# Nanobody mutations at the interface with sigma-70 region 4

The target was sigma-70, region 4, from Methanotrichaceae.

Target sequence: MLPPFIYRGDSFQGITSEPESALKDAILLRLRLISGFNAEEKFPRIDARVSIGVGEIDRLPDEGYRLGDVGEMNGEAFEYSGLQLDRIKNERRNLAVKTPWEETNQELEIHCKMIDRLIDRWTKKKCEAVMYRLEGRTLKEIGEMLNIDGSAVHYRLAQTDYEIVELIIQRYSDVIRNKAEMCGSDEDPGFR

Starting nanobody, numbered sequentially rather than by an antibody scheme: EVQLVESGGGLVQPGGSLTLSCAASGFRFLISAMAWYRQAPGKKRELVAGISLFDRTNYMDSVKGRFTISRDNAKNSVYLQMNSLRAEDTAVYYCATTTSIILKRDLALVPFDLWGQGTLVTVSS

Co-folded model of the target and the binder:
Amino acid sequence: MLPPFIYRGDSFQGITSEPESALKDAILLRLRLISGFNAEEKFPRIDARVSIGVGEIDRLPDEGYRLGDVGEMNGEAFEYSGLQLDRIKNERRNLAVKTPWEETNQELEIHCKMIDRLIDRWTKKKCEAVMYRLEGRTLKEIGEMLNIDGSAVHYRLAQTDYEIVELIIQRYSDVIRNKAEMCGSDEDPGFR
Amino acid sequence: EVQLVESGGGLVQPGGSLTLSCAASGFRFLISAMAWYRQAPGKKRELVAGISLFDRTNYMDSVKGRFTISRDNAKNSVYLQMNSLRAEDTAVYYCATTTSIILKRDLALVPFDLWGQGTLVTVSS
Repeated sequence: MLPPFIYRGDSFQGITSEPESALKDAILLRLRLISGFNAEEKFPRIDARVSIGVGEIDRLPDEGYRLGDVGEMNGEAFEYSGLQLDRIKNERRNLAVKTPWEETNQELEIHCKMIDRLIDRWTKKKCEAVMYRLEGRTLKEIGEMLNIDGSAVHYRLAQTDYEIVELIIQRYSDVIRNKAEMCGSDEDPGFR
Repeated sequence: EVQLVESGGGLVQPGGSLTLSCAASGFRFLISAMAWYRQAPGKKRELVAGISLFDRTNYMDSVKGRFTISRDNAKNSVYLQMNSLRAEDTAVYYCATTTSIILKRDLALVPFDLWGQGTLVTVSS
């Protein structure tokens, strides 16, 4: 019995209070979908188109929100993600980040294109191994999960250049954190 | 649409074992956190075990080491292997998932909002 297939990324919207991890989270979601029900190449490869908007979210007074019900939310982050999703759909890309900071957007555009190129070259089994590795599992743990030894895990990962993805994720997190700290200050940064 | 159907409950002696199954339908299974809850008569429903979409697991303290949650994505199924059963494990067991995409590791914060009908487990001598 084959599991049901998933809609494209425009069927997945979410909000996080942790914008520093949003890029990593989007990559993990894609890798989960690509590796899917079974990482054997004979099964369909399913991906997602993920658009990330970083910014403030409007809050309605006296109303809460629920995870998974983002259609009632408004704000800068929601508008960024929605408009960008249409754009990258037309460009046949699966990942983009829009922030209030244009220099950051220019850098992230390059990084997201690089990530798409890397993922496009990986087999489903490589996507599976990278997913667990990025999610924080050790090589030993991955070997136990996949019923292969640790040297086989190491070899599989060595063919991916996933360290480039780790560097991009770290750079993204650092940049977002720095920008958020600067925006949180009401006083002149430094002396100004 | 997602539907959850539990099975495998029944009467078992203390020290015995049961395997509960939860069959899910719909396309959301691949990206959903899954959990088992239980509710004993007169008590609140409590989280027994959870599994994230990245196969991270967590367990309530009283079942750790005795219960194992697992999933089989090819069969759209989640399982709860229950060993060394005790009378205090008697409850209706529910399979649960969420309509949200949850990427965080802490399953205690997941707003599980889709539930199965439940399957009764009775542990009695």

Every structure and outcome here was computed, and none was measured in an experiment.

## Contacts across the CDRs

The first candidate changed the binder's L to F at position 30 in CDR1 and S to R at position 100 in CDR3. L30 had rested on target G36 and F37, while S100 grazed target L67. This variant was expected to bind more tightly than the start, and both mutations were kept. In a shifted pose, F30 touched only target G36, R100 lay against target R66 despite their like charges, and binder L53 lost its backbone hydrogen bond to target R32. These contacts did not explain the gain.

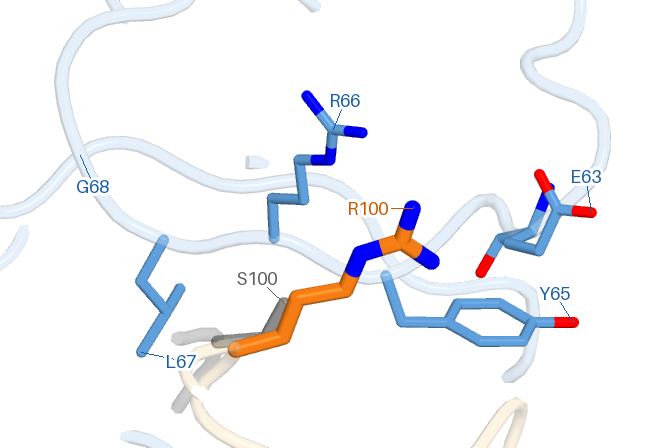
S to R at position 100 near target Y65, R66 and L67, with the old side chain gray, the new one orange and target residues blue. Each close-up shows one of several predicted models, with close polar atoms joined by dashes; some don't hold up in repeat predictions, and the text doesn't count them.

In CDR2, R to T at position 56 replaced an arginine that lay against target E135 and R137 and formed a salt bridge with E135. Relative to the best design so far, predicted affinity was lowered, and R56 stayed. T56 hydrogen-bonded to both target residues, but probably could not make up for the lost charge pair and packing.

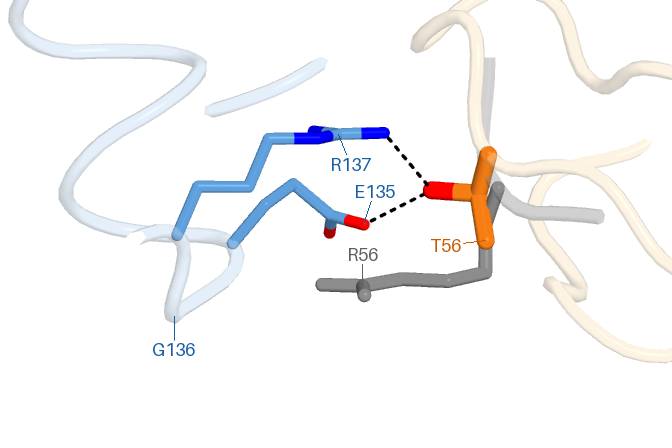
R to T at position 56, beside target E135, G136 and R137.

R to I at position 28 altered a CDR1 residue that only brushed target D10 and F12. The mutation likely favored complex formation and was carried forward. I28 had no consistent contact in this model, but the binder moved and L53 regained its backbone hydrogen bond to target R32, so the benefit may have been indirect.

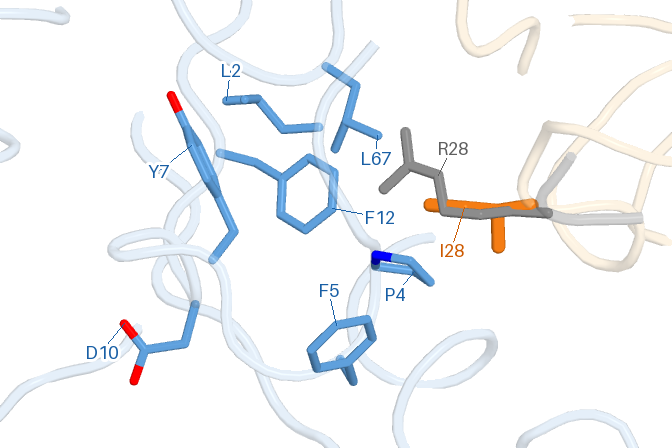
R to I at position 28, with target F5, D10 and F12.

The next candidate combined F back to L at position 30, L to F at position 103 and P to D at position 111. F30 had by then settled against target R32, L33, G36 and F37; L103 touched target D25, and P111 had no regular partner. With these mutations, the binder was predicted to bind more tightly, and it became the best design so far.

F103 reached target L29 and Y65 as well as D25, L30 kept its predecessor's contacts except F37, and D111 sat near the like-charged target D62. Binder I31 also gained target L29. Broader nonpolar packing was a plausible reason, though the mutations were not separated here.

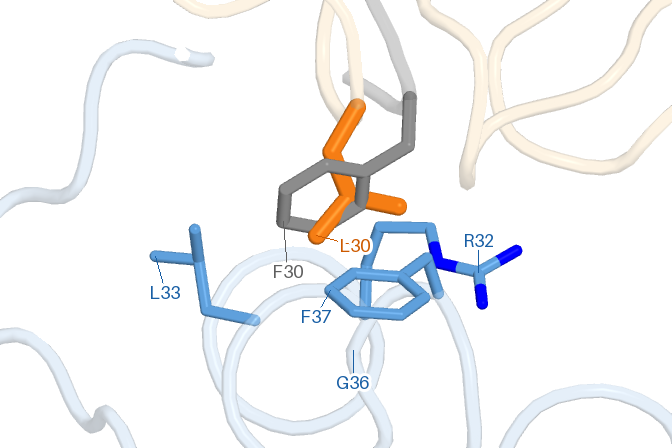
F to L at position 30, with target R32, L33, G36 and F37.

## CDR1 and CDR3 around target L29

I to Y at position 31 was paired with R to Q at position 100. I31 had nestled among target F12, L29, L33 and L67, and R100 lay against target D62 and G64, near R66. Following these mutations, modeled binding was greatly reduced, and neither was kept. The pose changed, Y31 retained only target L33, and Q100 hardly reached target R66. Tyrosine may have been too bulky for the hydrophobic patch, although losing arginine beside an acidic residue could also have mattered.

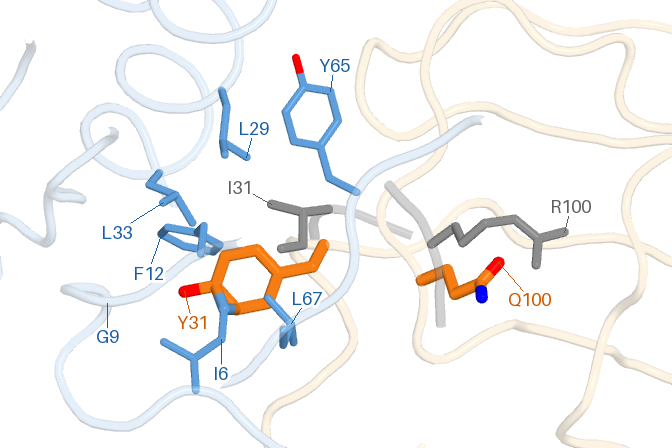
I to Y at position 31 and R to Q at position 100, with target F12, L29, L33 and L67.

Another candidate carried T to Y at position 99 and F to Y at position 103. T99 had skimmed target Y65, while F103 contacted target D25, L29 and Y65. As modeled, the pair appeared to impair binding severely and was dropped. Y99 only grazed target L67, and Y103 kept just target D25. The added hydroxyl at 103 may have suited the nonpolar contacts poorly, but its effect was not isolated.

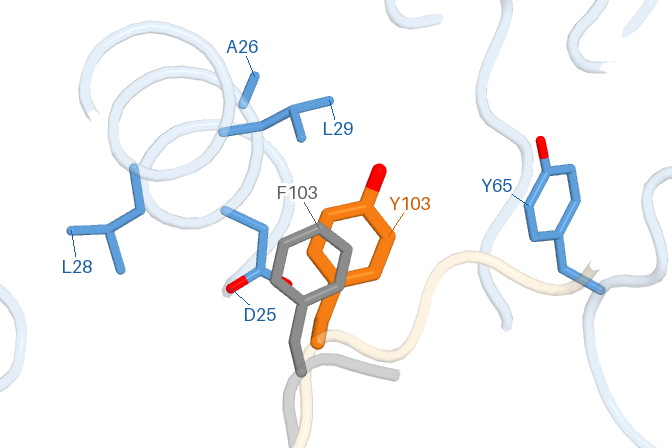
F to Y at position 103, with target D25, L29 and Y65.

## CDR2 around target E135

R to E at position 56 reversed the charge of the side chain lying against target E135 and R137. The variant was expected to bind far less tightly than the best design so far and was set aside. E56 found no stable partner, the pose shifted, and binder D55 lost its backbone hydrogen bond to target R137. Together with the threonine result, this suggested that pairing with target E135 mattered more than avoiding the positive charge of R137.

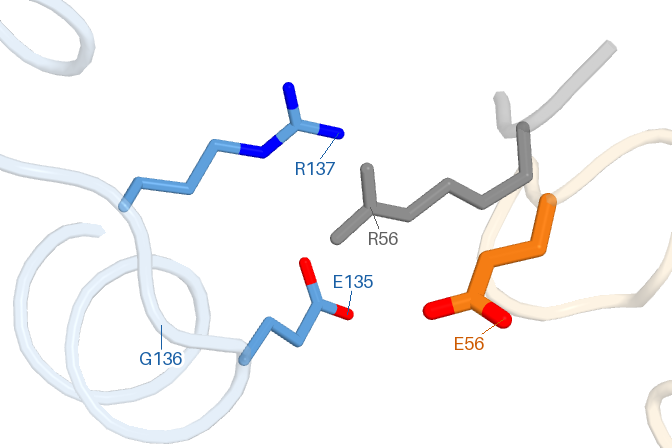
R to E at position 56, beside target E135, G136 and R137.

F to Y at position 54 added a hydroxyl to a ring seated against target L28, M131 and E135. Compared with the best design so far, computed affinity was lowered, so F54 remained. Y54 kept those contacts and the backbone hydrogen bond to target R137, and added target R32. The contacts gave no clear explanation, though partly burying a hydroxyl can be costly.

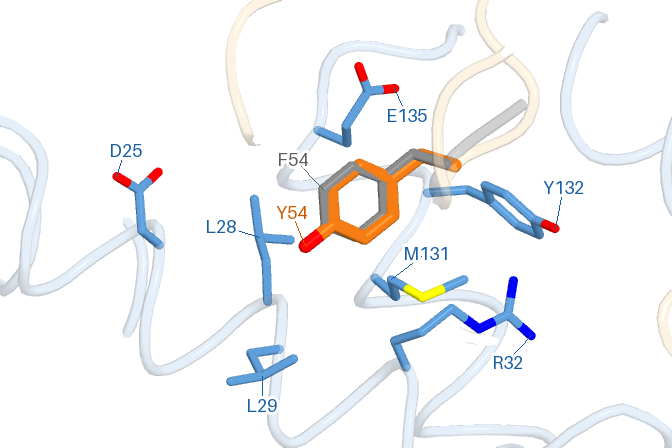
F to Y at position 54, among target L28, R32, M131 and E135.

## CDR3 along target E63 to Y65, and neighboring contacts

I to E at position 102 changed a residue in only glancing contact with target E63 and G64. The mutation likely left complex formation about the same and was not adopted. E102 made no lasting contact, consistent with a side chain that contributed little to the interface.

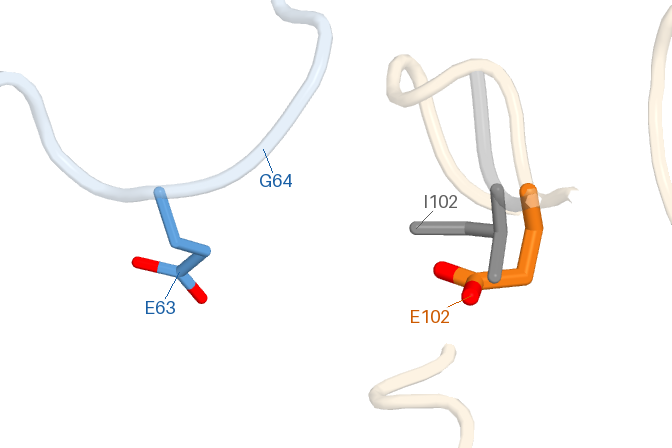
I to E at position 102, near target E63 and G64.

F to H at position 103 put a smaller, more polar ring where phenylalanine had met target D25, L29 and Y65. Once histidine was in place, the binder was predicted to bind much more loosely, and F103 was retained. H103 touched only target D25, and binder R105 lost its salt bridge and hydrogen bond to target E135. This single mutation supported the need for a large nonpolar ring here.

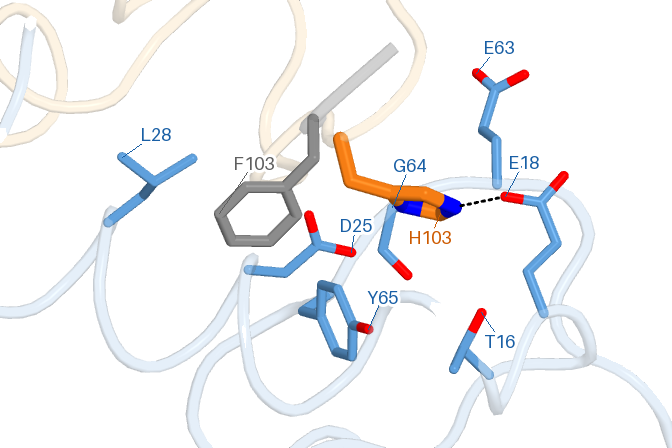
F to H at position 103, with target D25, L28 and Y65.

L to V at position 30, I to W at position 101 and D to N at position 111 came together. L30 had contacted target R32, L33 and G36, and D111 sat near target D62. I101 had fitted against target F12, L29, Y65 and L67, its backbone hydrogen-bonded to that of Y65. After these changes, predicted binding was sharply reduced, and the candidate was discarded.

In the altered pose, W101 kept only target F12, V30 traded target L33 for F37, and N111 had no steady partner. Tryptophan may have been too large for its site, though the other mutations could have contributed.

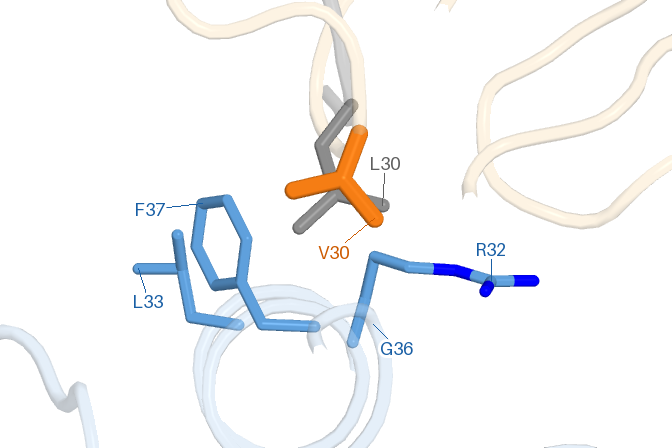
L to V at position 30, with target R32, L33, G36 and F37.

The next mutations were A to P at position 33, R to E at position 100 and K to D at position 104. Binder A33 had no regular contact, R100 touched target D62 and G64, and K104 formed a salt bridge with target E63. In the model, the combination appeared to impair binding greatly, and it was not kept.

The binder shifted, E100 met target G68, and neither P33 nor D104 held a contact. Binder F54 also lost target M131 and R137. Placing acids near an acidic target loop was a likely cause, and proline might also have distorted CDR1.

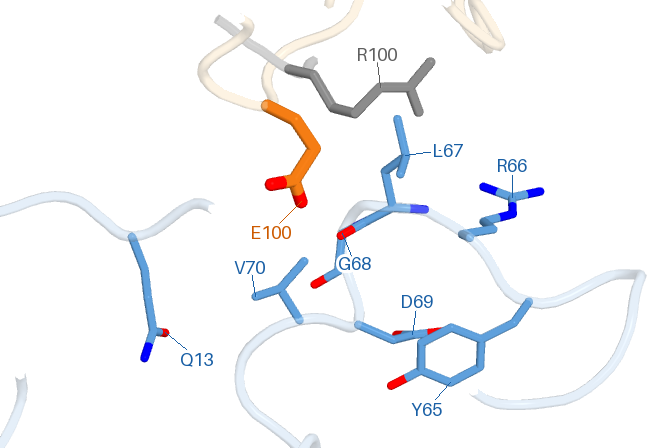
R to E at position 100, with target R66, L67 and G68.

I to T at position 102 revisited the residue that skirted target E63 and G64. This variant was expected to bind about as well as the best design so far, which stayed unchanged. Like glutamate, threonine had no persistent contact, again suggesting a tolerant position.

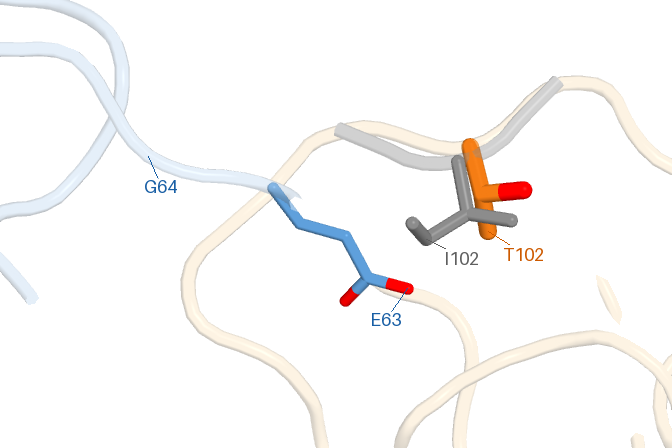
I to T at position 102, near target E63 and G64.

## Binder loops around target R32

One candidate joined L to D at position 53, I to S at position 102 and F to L at position 103. L53 had leaned on target R32 and made a backbone hydrogen bond to it, I102 was peripheral, and F103 spanned target D25, L29 and Y65. Against the best design so far, predicted affinity was much lower, and the set was rejected.

The pose moved, leaving D53 with only the hydrogen bond. S102 brushed target G64, L103 scarcely reached target G14 and D25, and binder R105 lost its bonds to target E135. Since position 102 had tolerated polar residues, lost packing at 53 and 103 seemed the likelier cause.

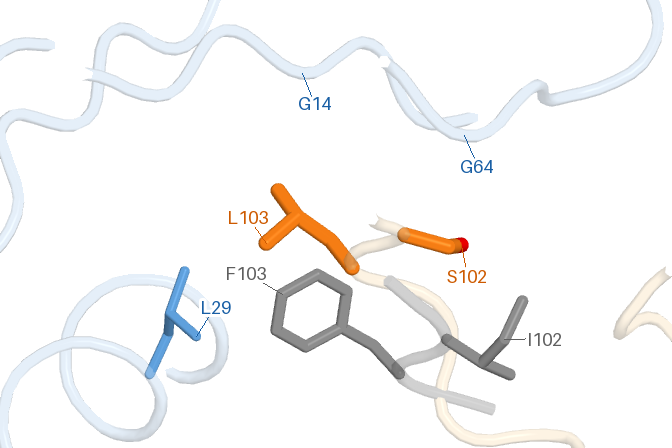
F to L at position 103 and I to S at position 102, with the old binder laid onto the new pose beside target G14, L29 and G64.

F to E at position 54 and D to G at position 55 accompanied T to L at position 99. F54 had covered target L28, M131 and E135, D55 hydrogen-bonded to target Y132, and both made backbone hydrogen bonds to target R137. T99 had lightly touched target Y65. The mutations likely disfavored complex formation strongly and were abandoned. The binder could not be placed reliably, so no new contacts could be read. Exchanging a hydrophobic ring for an acid beside target E135 may have contributed.

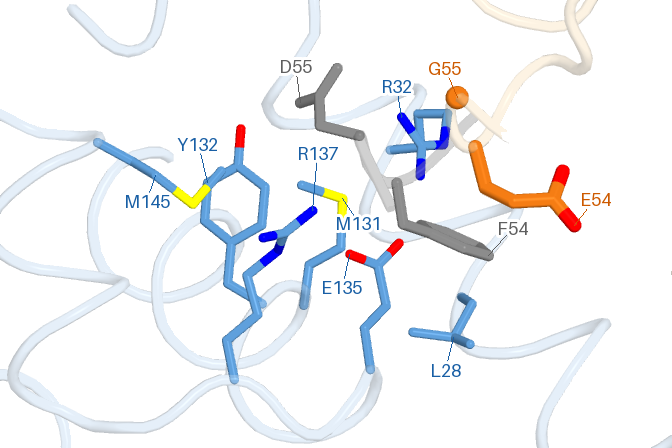
F to E at position 54 and D to G at position 55, with target L28, M131, Y132, E135 and R137.

L to Y at position 30 was tried with R to Y at position 56. L30 had lain on target R32, L33 and G36, and R56 on target E135 and R137. With both tyrosines present, the binder was computed to bind far more loosely, and neither was retained. Each preserved its packing partners, but Y56 offered hydrogen bonds to target E135 and R137 in place of the salt bridge. Losing that charge pair fitted the other results at 56, although Y30 could have shared the cost.

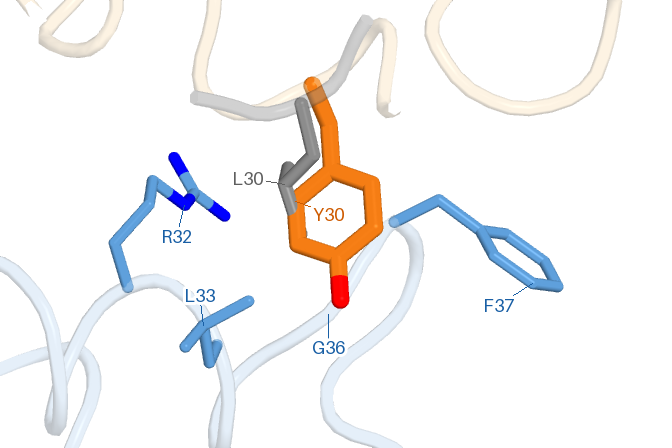
L to Y at position 30, with target R32, L33, G36 and F37.

L to G at position 30 was combined with I to L at position 101. L30 had met target R32, L33 and G36, and I101 had met target F12, L29, Y65 and L67. Following the mutations, modeled binding was greatly reduced, and both were dropped. L101 preserved isoleucine's contacts, whereas G30 only grazed target R32 and binder I31 lost target F12. This pointed toward weakened CDR1 packing, without establishing that L101 was harmless.

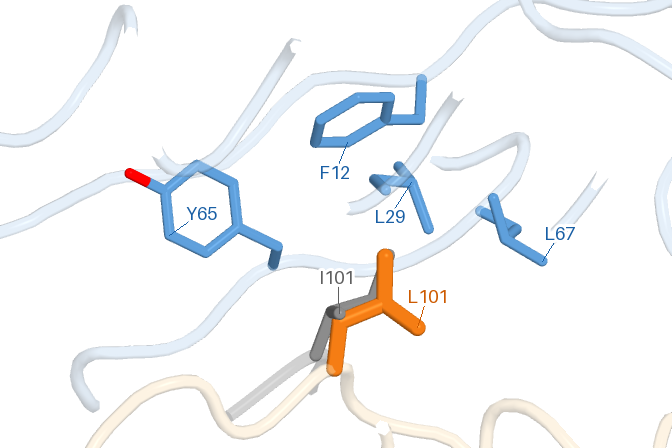
I to L at position 101, among target F12, L29, Y65 and L67.

## The whole interface

The best design overall carried R to I at position 28, S to R at position 100, L to F at position 103 and P to D at position 111. It was predicted to bind far better than the start, with a confidently modeled interface in which I28 rested on target F5.

Final sequence: EVQLVESGGGLVQPGGSLTLSCAASGFIFLISAMAWYRQAPGKKRELVAGISLFDRTNYMDSVKGRFTISRDNAKNSVYLQMNSLRAEDTAVYYCATTTRIIFKRDLALVDFDLWGQGTLVTVSS

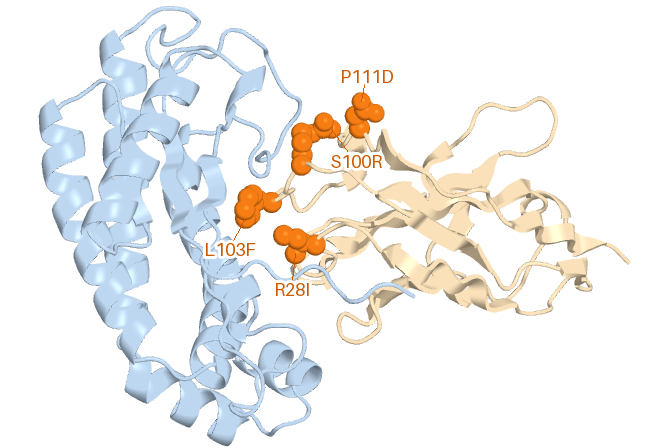
The final complex, with the target pale blue, the binder pale orange and side chains that differ from the start as orange spheres.

The predictions favored closely fitting hydrophobic side chains over target F12, L29, L33, Y65 and L67: aliphatic residues at binder positions 30, 31 and 101, and phenylalanine at 103. They also preferred isoleucine to arginine at 28. In CDR2, they favored L53 against target R32, F54 against target L28 and M131, and a hydrogen bond from D55 to target Y132. Positive binder residues complemented the target's acids, with R56 and R105 at E135, K104 at E63 and R100 beside D62.

Single mutations gave the clearest support for I28, F54, R56 and F103, while position 102 tolerated change. The predictions argued against more polar rings at 54 or 103 and against losing the positive charge at 56. Less certainly, because the mutations came in groups, they disfavored bulky aromatics at 31 or 101, glycine at 30, and acids at 53, 54, 100 or 104.